The target was translation initiation factor 2 subunit beta from an unclassified Candidatus Bathyarchaeota archaeon.

Target sequence: MEDKYLKSLDRALEKIPKKSISAERFEEPKPEIMVFGRSKTMVANFADIAKRLNRDPQHILKFLSKELATKCNFDGQRVFFQGKFQEEPITRLLHIYITNYVVCPICHRPDTKVEKSGRYLSLVCEACGAKSPARPL

Starting minibinder sequence: SEAREKEIRLLKLFSKMQLEDILYRLDEIEKIKDKKERKEAVKEFAEFLAMFEILKELKDFIIENPEYFLRMIRQLRRNIRRLIRKKQ

The two are predicted to dock like this:
């Protein structure tokens, strides 16, 4: 029984790409943050961030709005969040988004897409082909 | 043990959110008292693991050996919690 289980674990481990391609890290885009009118926070370069991540801006904003517990307004280039937020929390949340929805957990490349698969979202890596479930927003 | 080390190597690949989803499902299995329902929940869990390309290899073993899997579920939960605490 244990031997059969160990063989299944070995088969799973063999599917990890042998070429640890790299410690090469995806350079995450940095948000340009400004507190606006004492009650709003602006991300001036939001459209550029979404473009560099190759991700639907609305998907990123759904995550950020949920985590910041606030509403946002996107004007096509900039996003305005209700409330006064520091740069560090927003940068940290963007990093969490990238780690869970953009970077492949297997090969660590950002060449991924999110697909709907029945009741789940699926993160599909276009570099190594790995698929894994992603938490719906 | 050798099995636990290999499990940890596989689980380290996944994001905090993915590990949380795995842990949640294991916690729900532990809450089931009816033996028949518990085995069915193990089958559903194996189908969920198969959504991870890497973990797909474990599906058939878990479905074929639900009692063996149930005996190791508490240690697996502990290891996953430990990994989650180490992740951002």
């Amino acid at each position: 029984m244990e031997d059969k289980y160990l063989k299944s674990l070995d088969r799973a481990l063999e599917k990890i790409p042998k070429k640890s391609i790299s410690a090469e890290r995806f350079e995450e885009p940095k948000p340009e943050i400004m507190v606006f009118g004492r009650s709003k926070t602006m991300v001036a370069n939001f459209a550029d961030i979404a473009k560099r991540l190759n991700r639907d801006p609305q998907h990123i904003l759904k995550f950020l709005s949920k985590e910041l517990a606030t509403k946002c307004n996107f004007d096509g280039q900039r996003v305005f969040f209700q409330g006064k937020f520091q740069e560090e929390p927003i940068t940290r949340l963007l990093h969490i988004y990238i780690t869970n929805y953009v970077v492949c957990p297997i090969c660590h490349r950002p060449d991924t897409k999110v697909e709907k698969s029945g009741r789940y979202l699926s993160l599909v890596c276009e570099a190594c082909g790995a698929k894994s479930p992603a938490r719906p927003l | 043990s050798e099995a636990r080390e290999k499990e940890i190597r596989l689980l380290k690949l996944f994001s905090k959110m993915q590990l949380e989803d795995i842990l949640y499902r294991l916690d729900e299995i532990e809450k089931i008292k009816d033996k028949k329902e518990r085995k069915e929940a193990v089958k559903e869990f194996a189908e969920f693991l198969a959504m991870f390309e890497i973990l797909k290899e474990l599906k058939d073993f878990i479905i074929e050996n639900p009692e063996y899997f149930l005996r190791m579920i508490r240690q697996l939960r502990r290891n996953i919690r430990r990994l989650i605490r180490k992740k951002q």

All structures and effects described here came from comparing computed models of the complex, and none was measured.

The first candidate carried S15K and E57N and was predicted to bind far worse than the starting design, its parent. Binder Ser15 had hydrogen-bonded to target Asn100, while Glu57, in the binder's fourth helix, had formed salt bridges with target Arg11 and Lys15. The candidate could not be placed reliably on the target. Losing an acid beside these basic residues was a plausible cause.

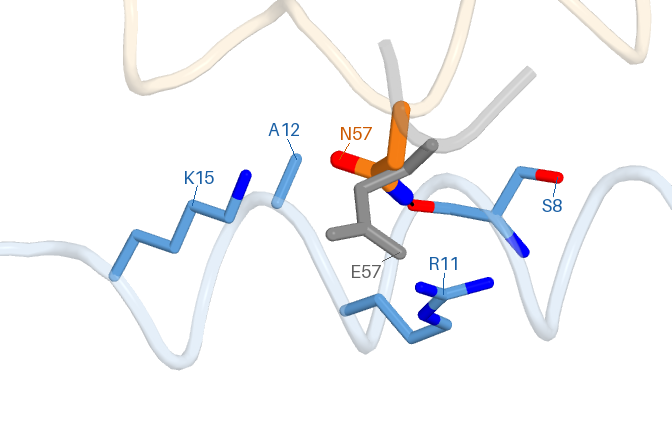
E57N is shown near target Arg11, Ala12 and Lys15, with the old side chain gray, the new one orange and target residues blue. In every panel, a dashed line is a polar contact in that particular model; some don't hold up in repeat predictions, and the text doesn't count them.

M17R with M51S was predicted to be harmful. In the binder's second helix, Met17 had touched target Asn100 and Arg135; arginine kept only the contact with Arg135, a like charge. In the third helix, Met51 had rested against target Tyr120 and Pro133, whereas the short serine only grazed Lys131 and Ser132. Binder Ser15 also lost its hydrogen bond.

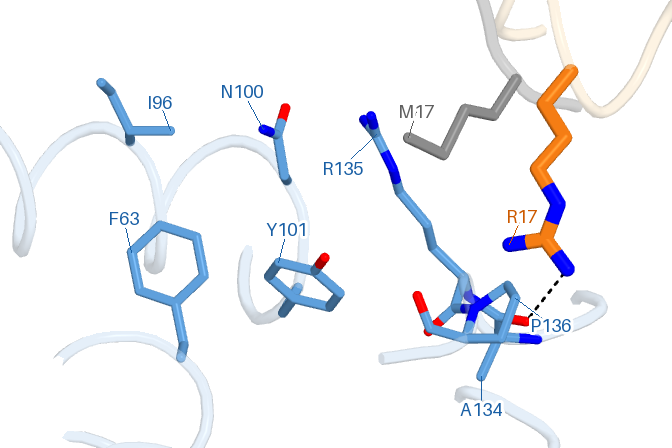
M17R is shown with target Phe63, Ile96, Asn100, Tyr101 and Arg135.

Pairing S15Q with E57Q gave a candidate predicted to bind much worse. No dependable binding geometry emerged. Glutamine is about the size of glutamate but cannot form its salt bridges to target Arg11 and Lys15, which again suggested that charge mattered, although binder position 15 had changed too.

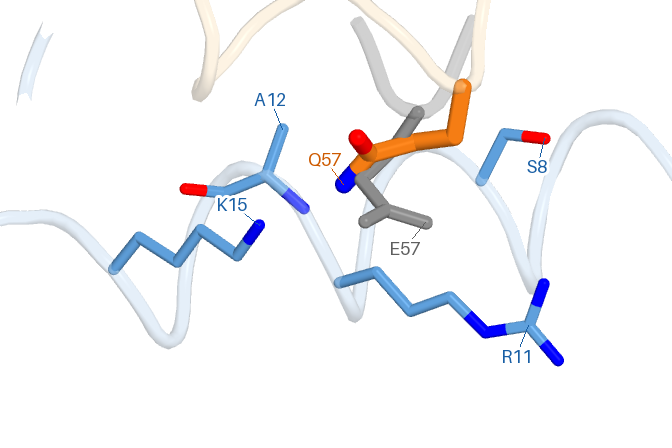
E57Q is shown beside target Ser8, Arg11, Ala12 and Lys15.

Together, E2M, L10D and D21Q were predicted to be very harmful. In the binder's first helix, Glu2 had touched target Leu6, and Leu10 had lain against target Ala12 and Leu13. Binder Asp21 had paired with target Arg135. The model could not settle on a complex, perhaps because a charge had entered a hydrophobic contact while a salt bridge was removed.

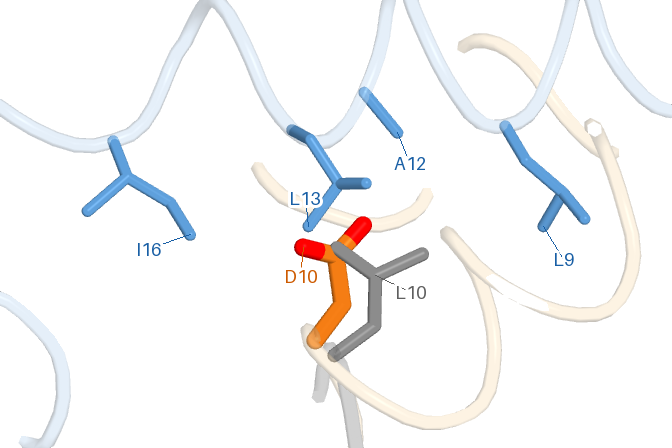
L10D is overlaid on the parent's pose near target Leu9, Ala12, Leu13 and Ile16.

The candidate with L13H, S15N and M17N was predicted to bind better and became the parent. Binder His13 kept the leucine's contact with target Ile16 but not Ile106, and Asn15 touched target Asn100 without the serine's hydrogen bond. Binder Asn17 added a backbone hydrogen bond to Asn100 and a further hydrogen bond to target Arg135. These polar links may have outweighed the losses, but no substitution was tested alone.

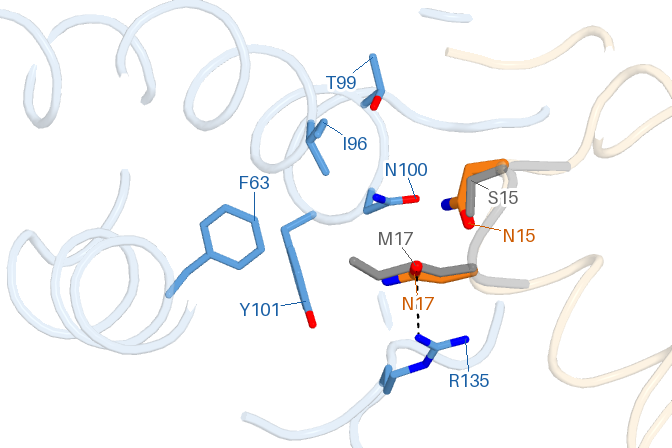
M17N and S15N are shown around target Thr99, Asn100, Tyr101 and Arg135.

A3K and M51Q were predicted to do substantial harm. Binder Lys3 kept the alanine's contact with target Tyr5 and also reached Leu6, while Gln51 still lay against target Tyr120 and Pro133. Binder Asn17 lost its backbone bond to Asn100. The contacts did little to explain so large a drop, though a polar amide may suit those rings less well than methionine.

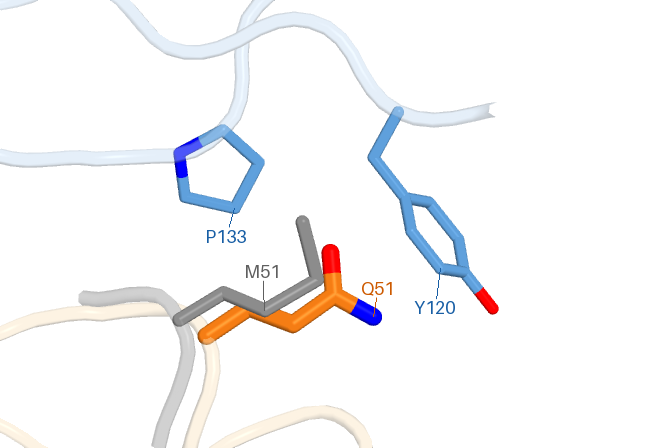
M51Q is shown against target Tyr120 and Pro133.

Combining M51Q with R77K was also predicted to weaken binding greatly, and this time the binder's placement was uncertain. Arg77, in its fifth helix, had made no consistent target contact. Suspicion therefore fell on the loss of Met51, although an effect of Lys77 on the binder's fold could not be excluded.

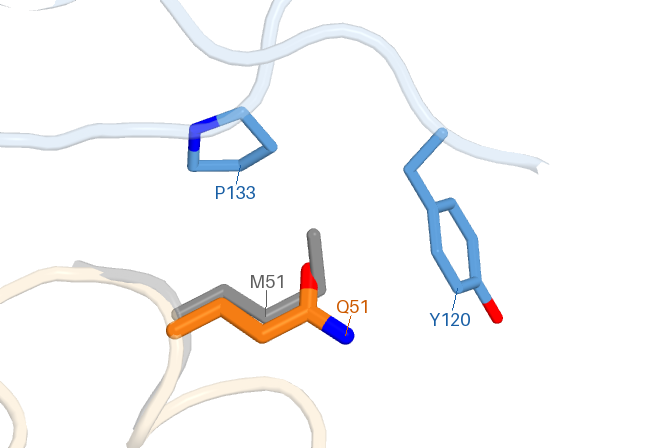
M51Q is overlaid on the parent's pose beside target Tyr120 and Pro133.

With M51A, I54Q and F61L, the candidate was predicted to bind far worse. Binder Ile54 had nestled against target Lys15, Ile16 and Ile106, and Phe61 had covered target Met1, Lys4 and Tyr5. No trustworthy complex was obtained. Shrinking Met51 and Phe61 while making position 54 polar probably removed too much hydrophobic surface.

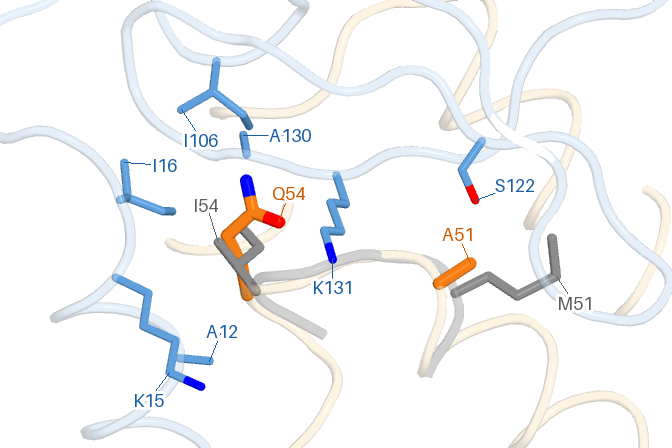
I54Q and M51A are shown with target Lys15, Ile16, Ile106 and Lys131.

K16N, M51N and Q88H were jointly predicted to be strongly harmful. Binder position 16 brushed target Asn100 both before and after, and the terminal residue lost only a faint contact with target His95. The clearest change was that binder Asn51 reached Pro133 but no longer Tyr120, consistent with a need for a longer, less polar side chain.

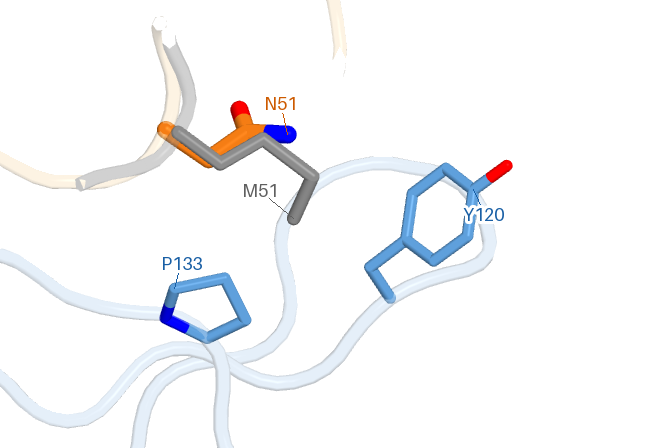
M51N is shown next to target Tyr120 and Pro133.

Much worse binding was predicted for N15L, K56T and N65F. Binder loop residues Asn15 and Asn65 had touched target Asn100 and Met1, respectively. Removing binder Lys56 should have relieved repulsion from target Lys15, yet the candidate found no convincing placement. The hydrophobic replacements may have fitted the loops poorly, but the cause remained unresolved.

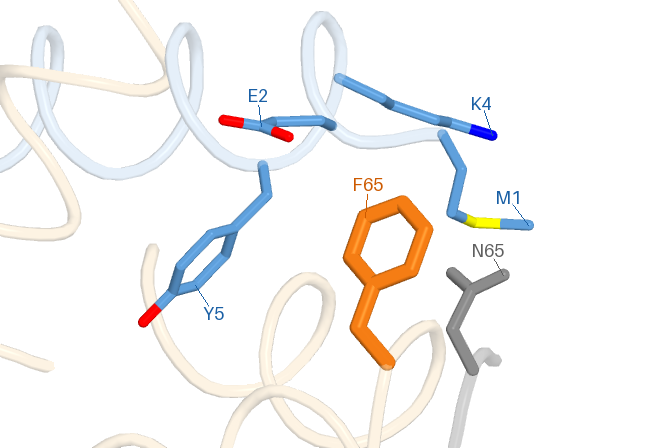
N65F is overlaid on the parent's pose near target Met1, Glu2, Lys4 and Tyr5.

The candidate bearing N15S and F52D was predicted to bind far worse. Binder Phe52, in the loop before the fourth helix, had lain against target Ser132 and Pro133. The binder shifted, neither new residue held a steady contact, and Asn17 lost its backbone bonds to target Asn100 and Arg135. Since serine had been accommodated at position 15 initially, trading the aromatic ring for a charge seemed the likelier cause.

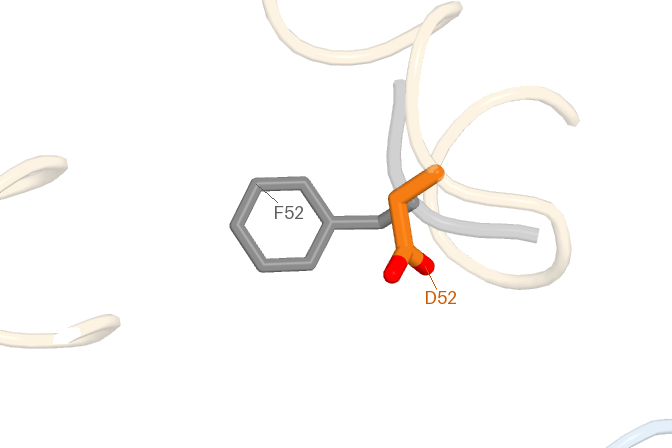
F52D is shown with the old binder overlaid on the new pose and no target residue close enough to draw.

K6A, H13M and N65V were predicted to be highly harmful, leaving the binding arrangement undetermined. Binder Lys6 had stretched along target Leu9 and Leu13 and formed a salt bridge with Asp10. Alanine could supply neither that reach nor that charge. Changes to the contacts of binder His13 with target Ile16, and Asn65 with target Met1, may also have contributed.

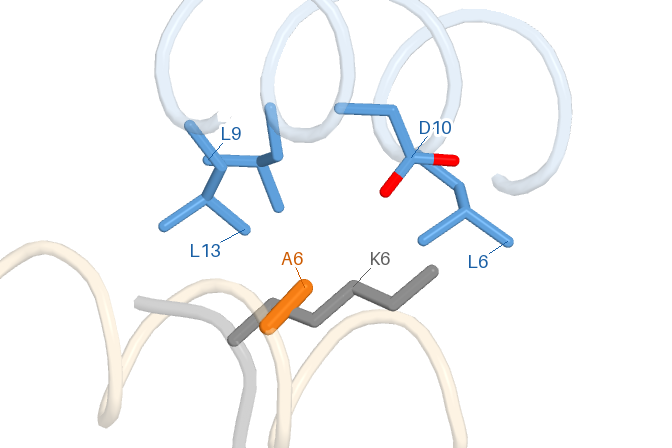
K6A is shown facing target Leu6, Leu9, Asp10 and Leu13.

A candidate combining F52R, L58F and F61Y was predicted to bind much worse, and its position on the target was unreliable. Binder Leu58 had fitted against target Ser8 and Leu9, near Phe61. Enlarging both may have crowded the target's first helix, while arginine at binder position 52 replaced the ring that had met target Pro133.

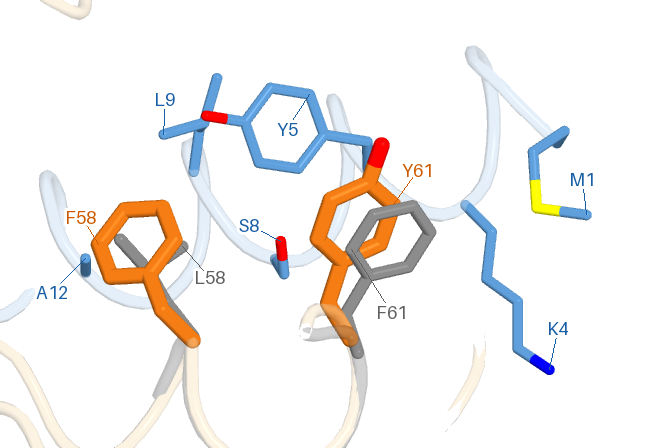
L58F and F61Y are overlaid on the parent's pose along target Met1, Lys4, Tyr5, Ser8 and Leu9.

E7Y with F14L was predicted to be very helpful, and this candidate became the parent. Binder Glu7 had hydrogen-bonded to target Tyr5 and touched Leu9; tyrosine only skimmed both. In the loop after the first helix, binder Phe14 had contacted target Ile106, whereas leucine just grazed Pro105. Binder Glu53 also lost its bonds to target Lys15. These thinner contacts did not explain the gain.

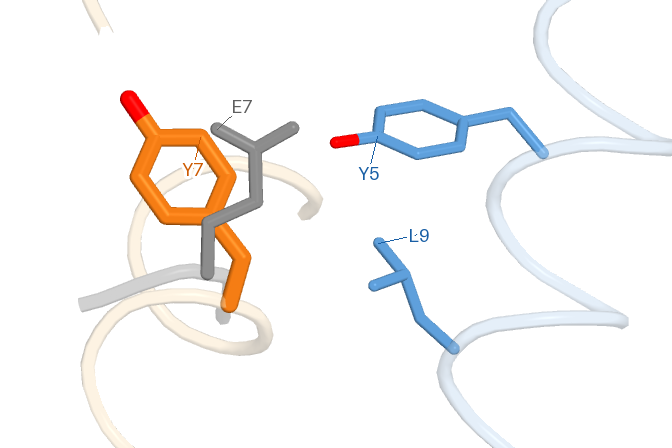
E7Y is shown beside target Tyr5 and Leu9.

R9V and E53R were predicted to make binding far worse. Binder Val9 preserved the contact with target Leu13, and Arg53 kept the backbone hydrogen bond to target Lys131 while adding contact with Ala130. Elsewhere, binder Asn17 and Gln18 lost hydrogen bonds to target Asn100 and Pro133, respectively. Reversing a charge near target Lys15 and Lys131 may have unsettled this region.

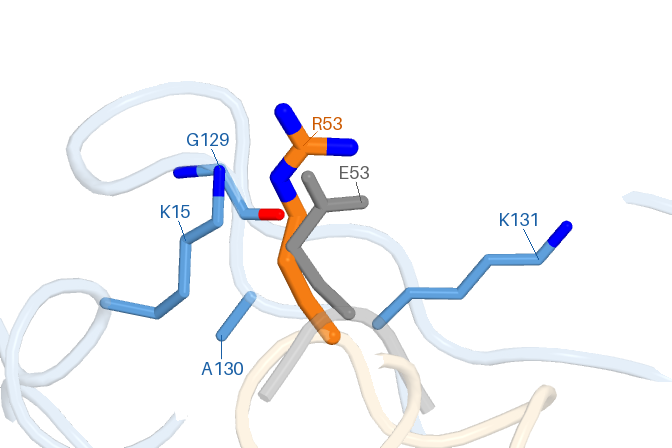
E53R is shown near target Lys15, Ala130 and Lys131.

The combination of H13A, D21N and I54V was predicted to be severely harmful. In this parent, binder His13 and Ile54 both touched target Ile16 and Ile106. Shortening them probably left that hydrophobic patch underfilled, while Asn21 lacked the charge to pair with target Arg135. The modelling yielded no credible complex.

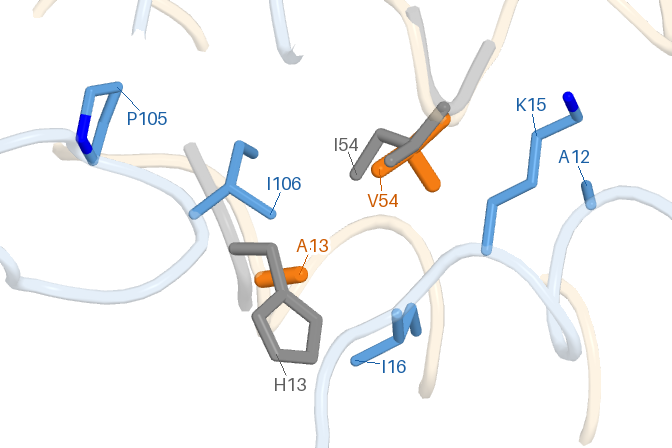
I54V and H13A are shown around target Lys15, Ile16, Pro105 and Ile106.

For L14F with M51I, the prediction was much worse binding, with no well-defined placement. The first substitution restored the binder's original phenylalanine, possibly undoing the earlier gain. The second kept position 51 hydrophobic, but branched isoleucine may not have reached target Tyr120 and Pro133 as flexible methionine had.

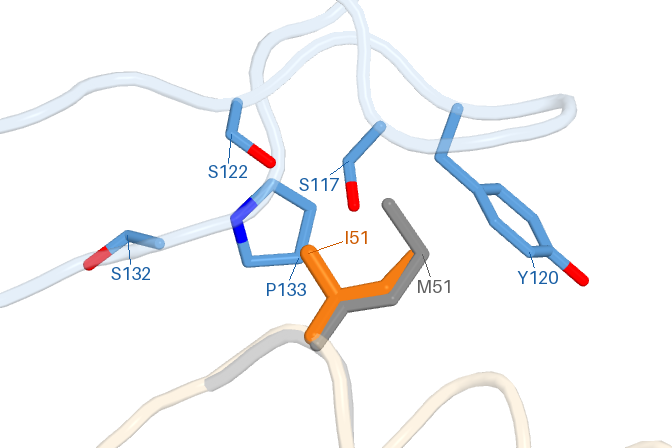
M51I is shown with target Tyr120, Ser122, Ser132 and Pro133.

Y7E and N17F were predicted to be helpful, and both were kept. The restored binder Glu7 regained its hydrogen bond to target Tyr5. Binder Phe17 retained the asparagine's contacts with target Asn100 and Arg135 and extended to Phe63, Ile96 and Tyr101, a largely hydrophobic pocket well suited to an aromatic ring. Binder Asn15 and Lys16 also gained hydrogen bonds to Asn100. Either substitution, or both, could have produced the improvement.

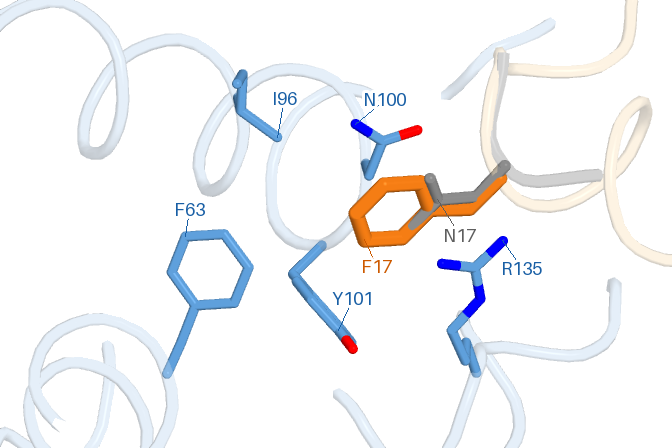
N17F is shown among target Phe63, Ile96, Asn100, Tyr101 and Arg135.

This candidate was the best overall. It differed from the start by L13H, F14L, S15N and M17F, had a confidently modelled interface and was predicted to bind far better.

Final sequence: SEAREKEIRLLKHLNKFQLEDILYRLDEIEKIKDKKERKEAVKEFAEFLAMFEILKELKDFIIENPEYFLRMIRQLRRNIRRLIRKKQ

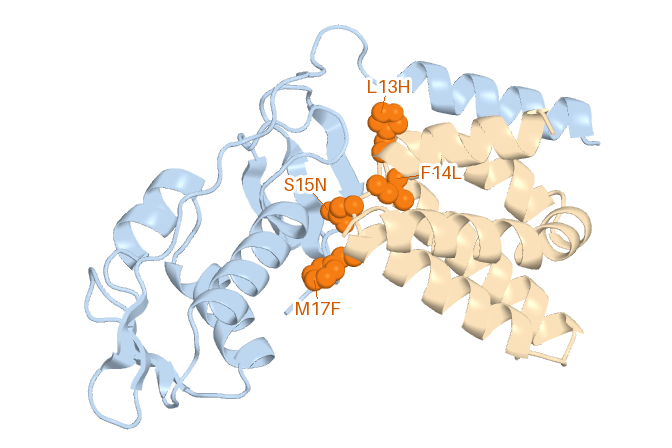
The final complex is shown with the target pale blue, the binder pale orange and side chains that differ from the start as orange spheres.

Because substitutions always came in groups, the preferences at individual positions remained inferences. The predictions favored hydrophobic coverage of the target's first helix by binder Leu10, Leu58 and Phe61, and of target Ile16 and Ile106 by binder Ile54 and His13. They favored an aromatic ring at binder position 17, reaching target Phe63, Ile96 and Tyr101, with Leu14 nearby and residues 15 to 17 hydrogen-bonding to target Asn100. Binder Met51 and Phe52 suited the surface around target Pro133, and every candidate replacing either was predicted to bind worse.

Around these patches, the predictions favored complementary polar groups: binder Glu57 facing target Arg11 and Lys15, Glu20 and Asp21 facing Arg135, Lys6 facing Asp10, and Glu7 and Gln18 hydrogen-bonding to Tyr5 and Ser132, respectively. They argued against neutralizing the salt bridges at binder positions 6, 21 and 57, placing arginine near the target's basic residues, and shortening or adding charge to the side chains covering its hydrophobic patches.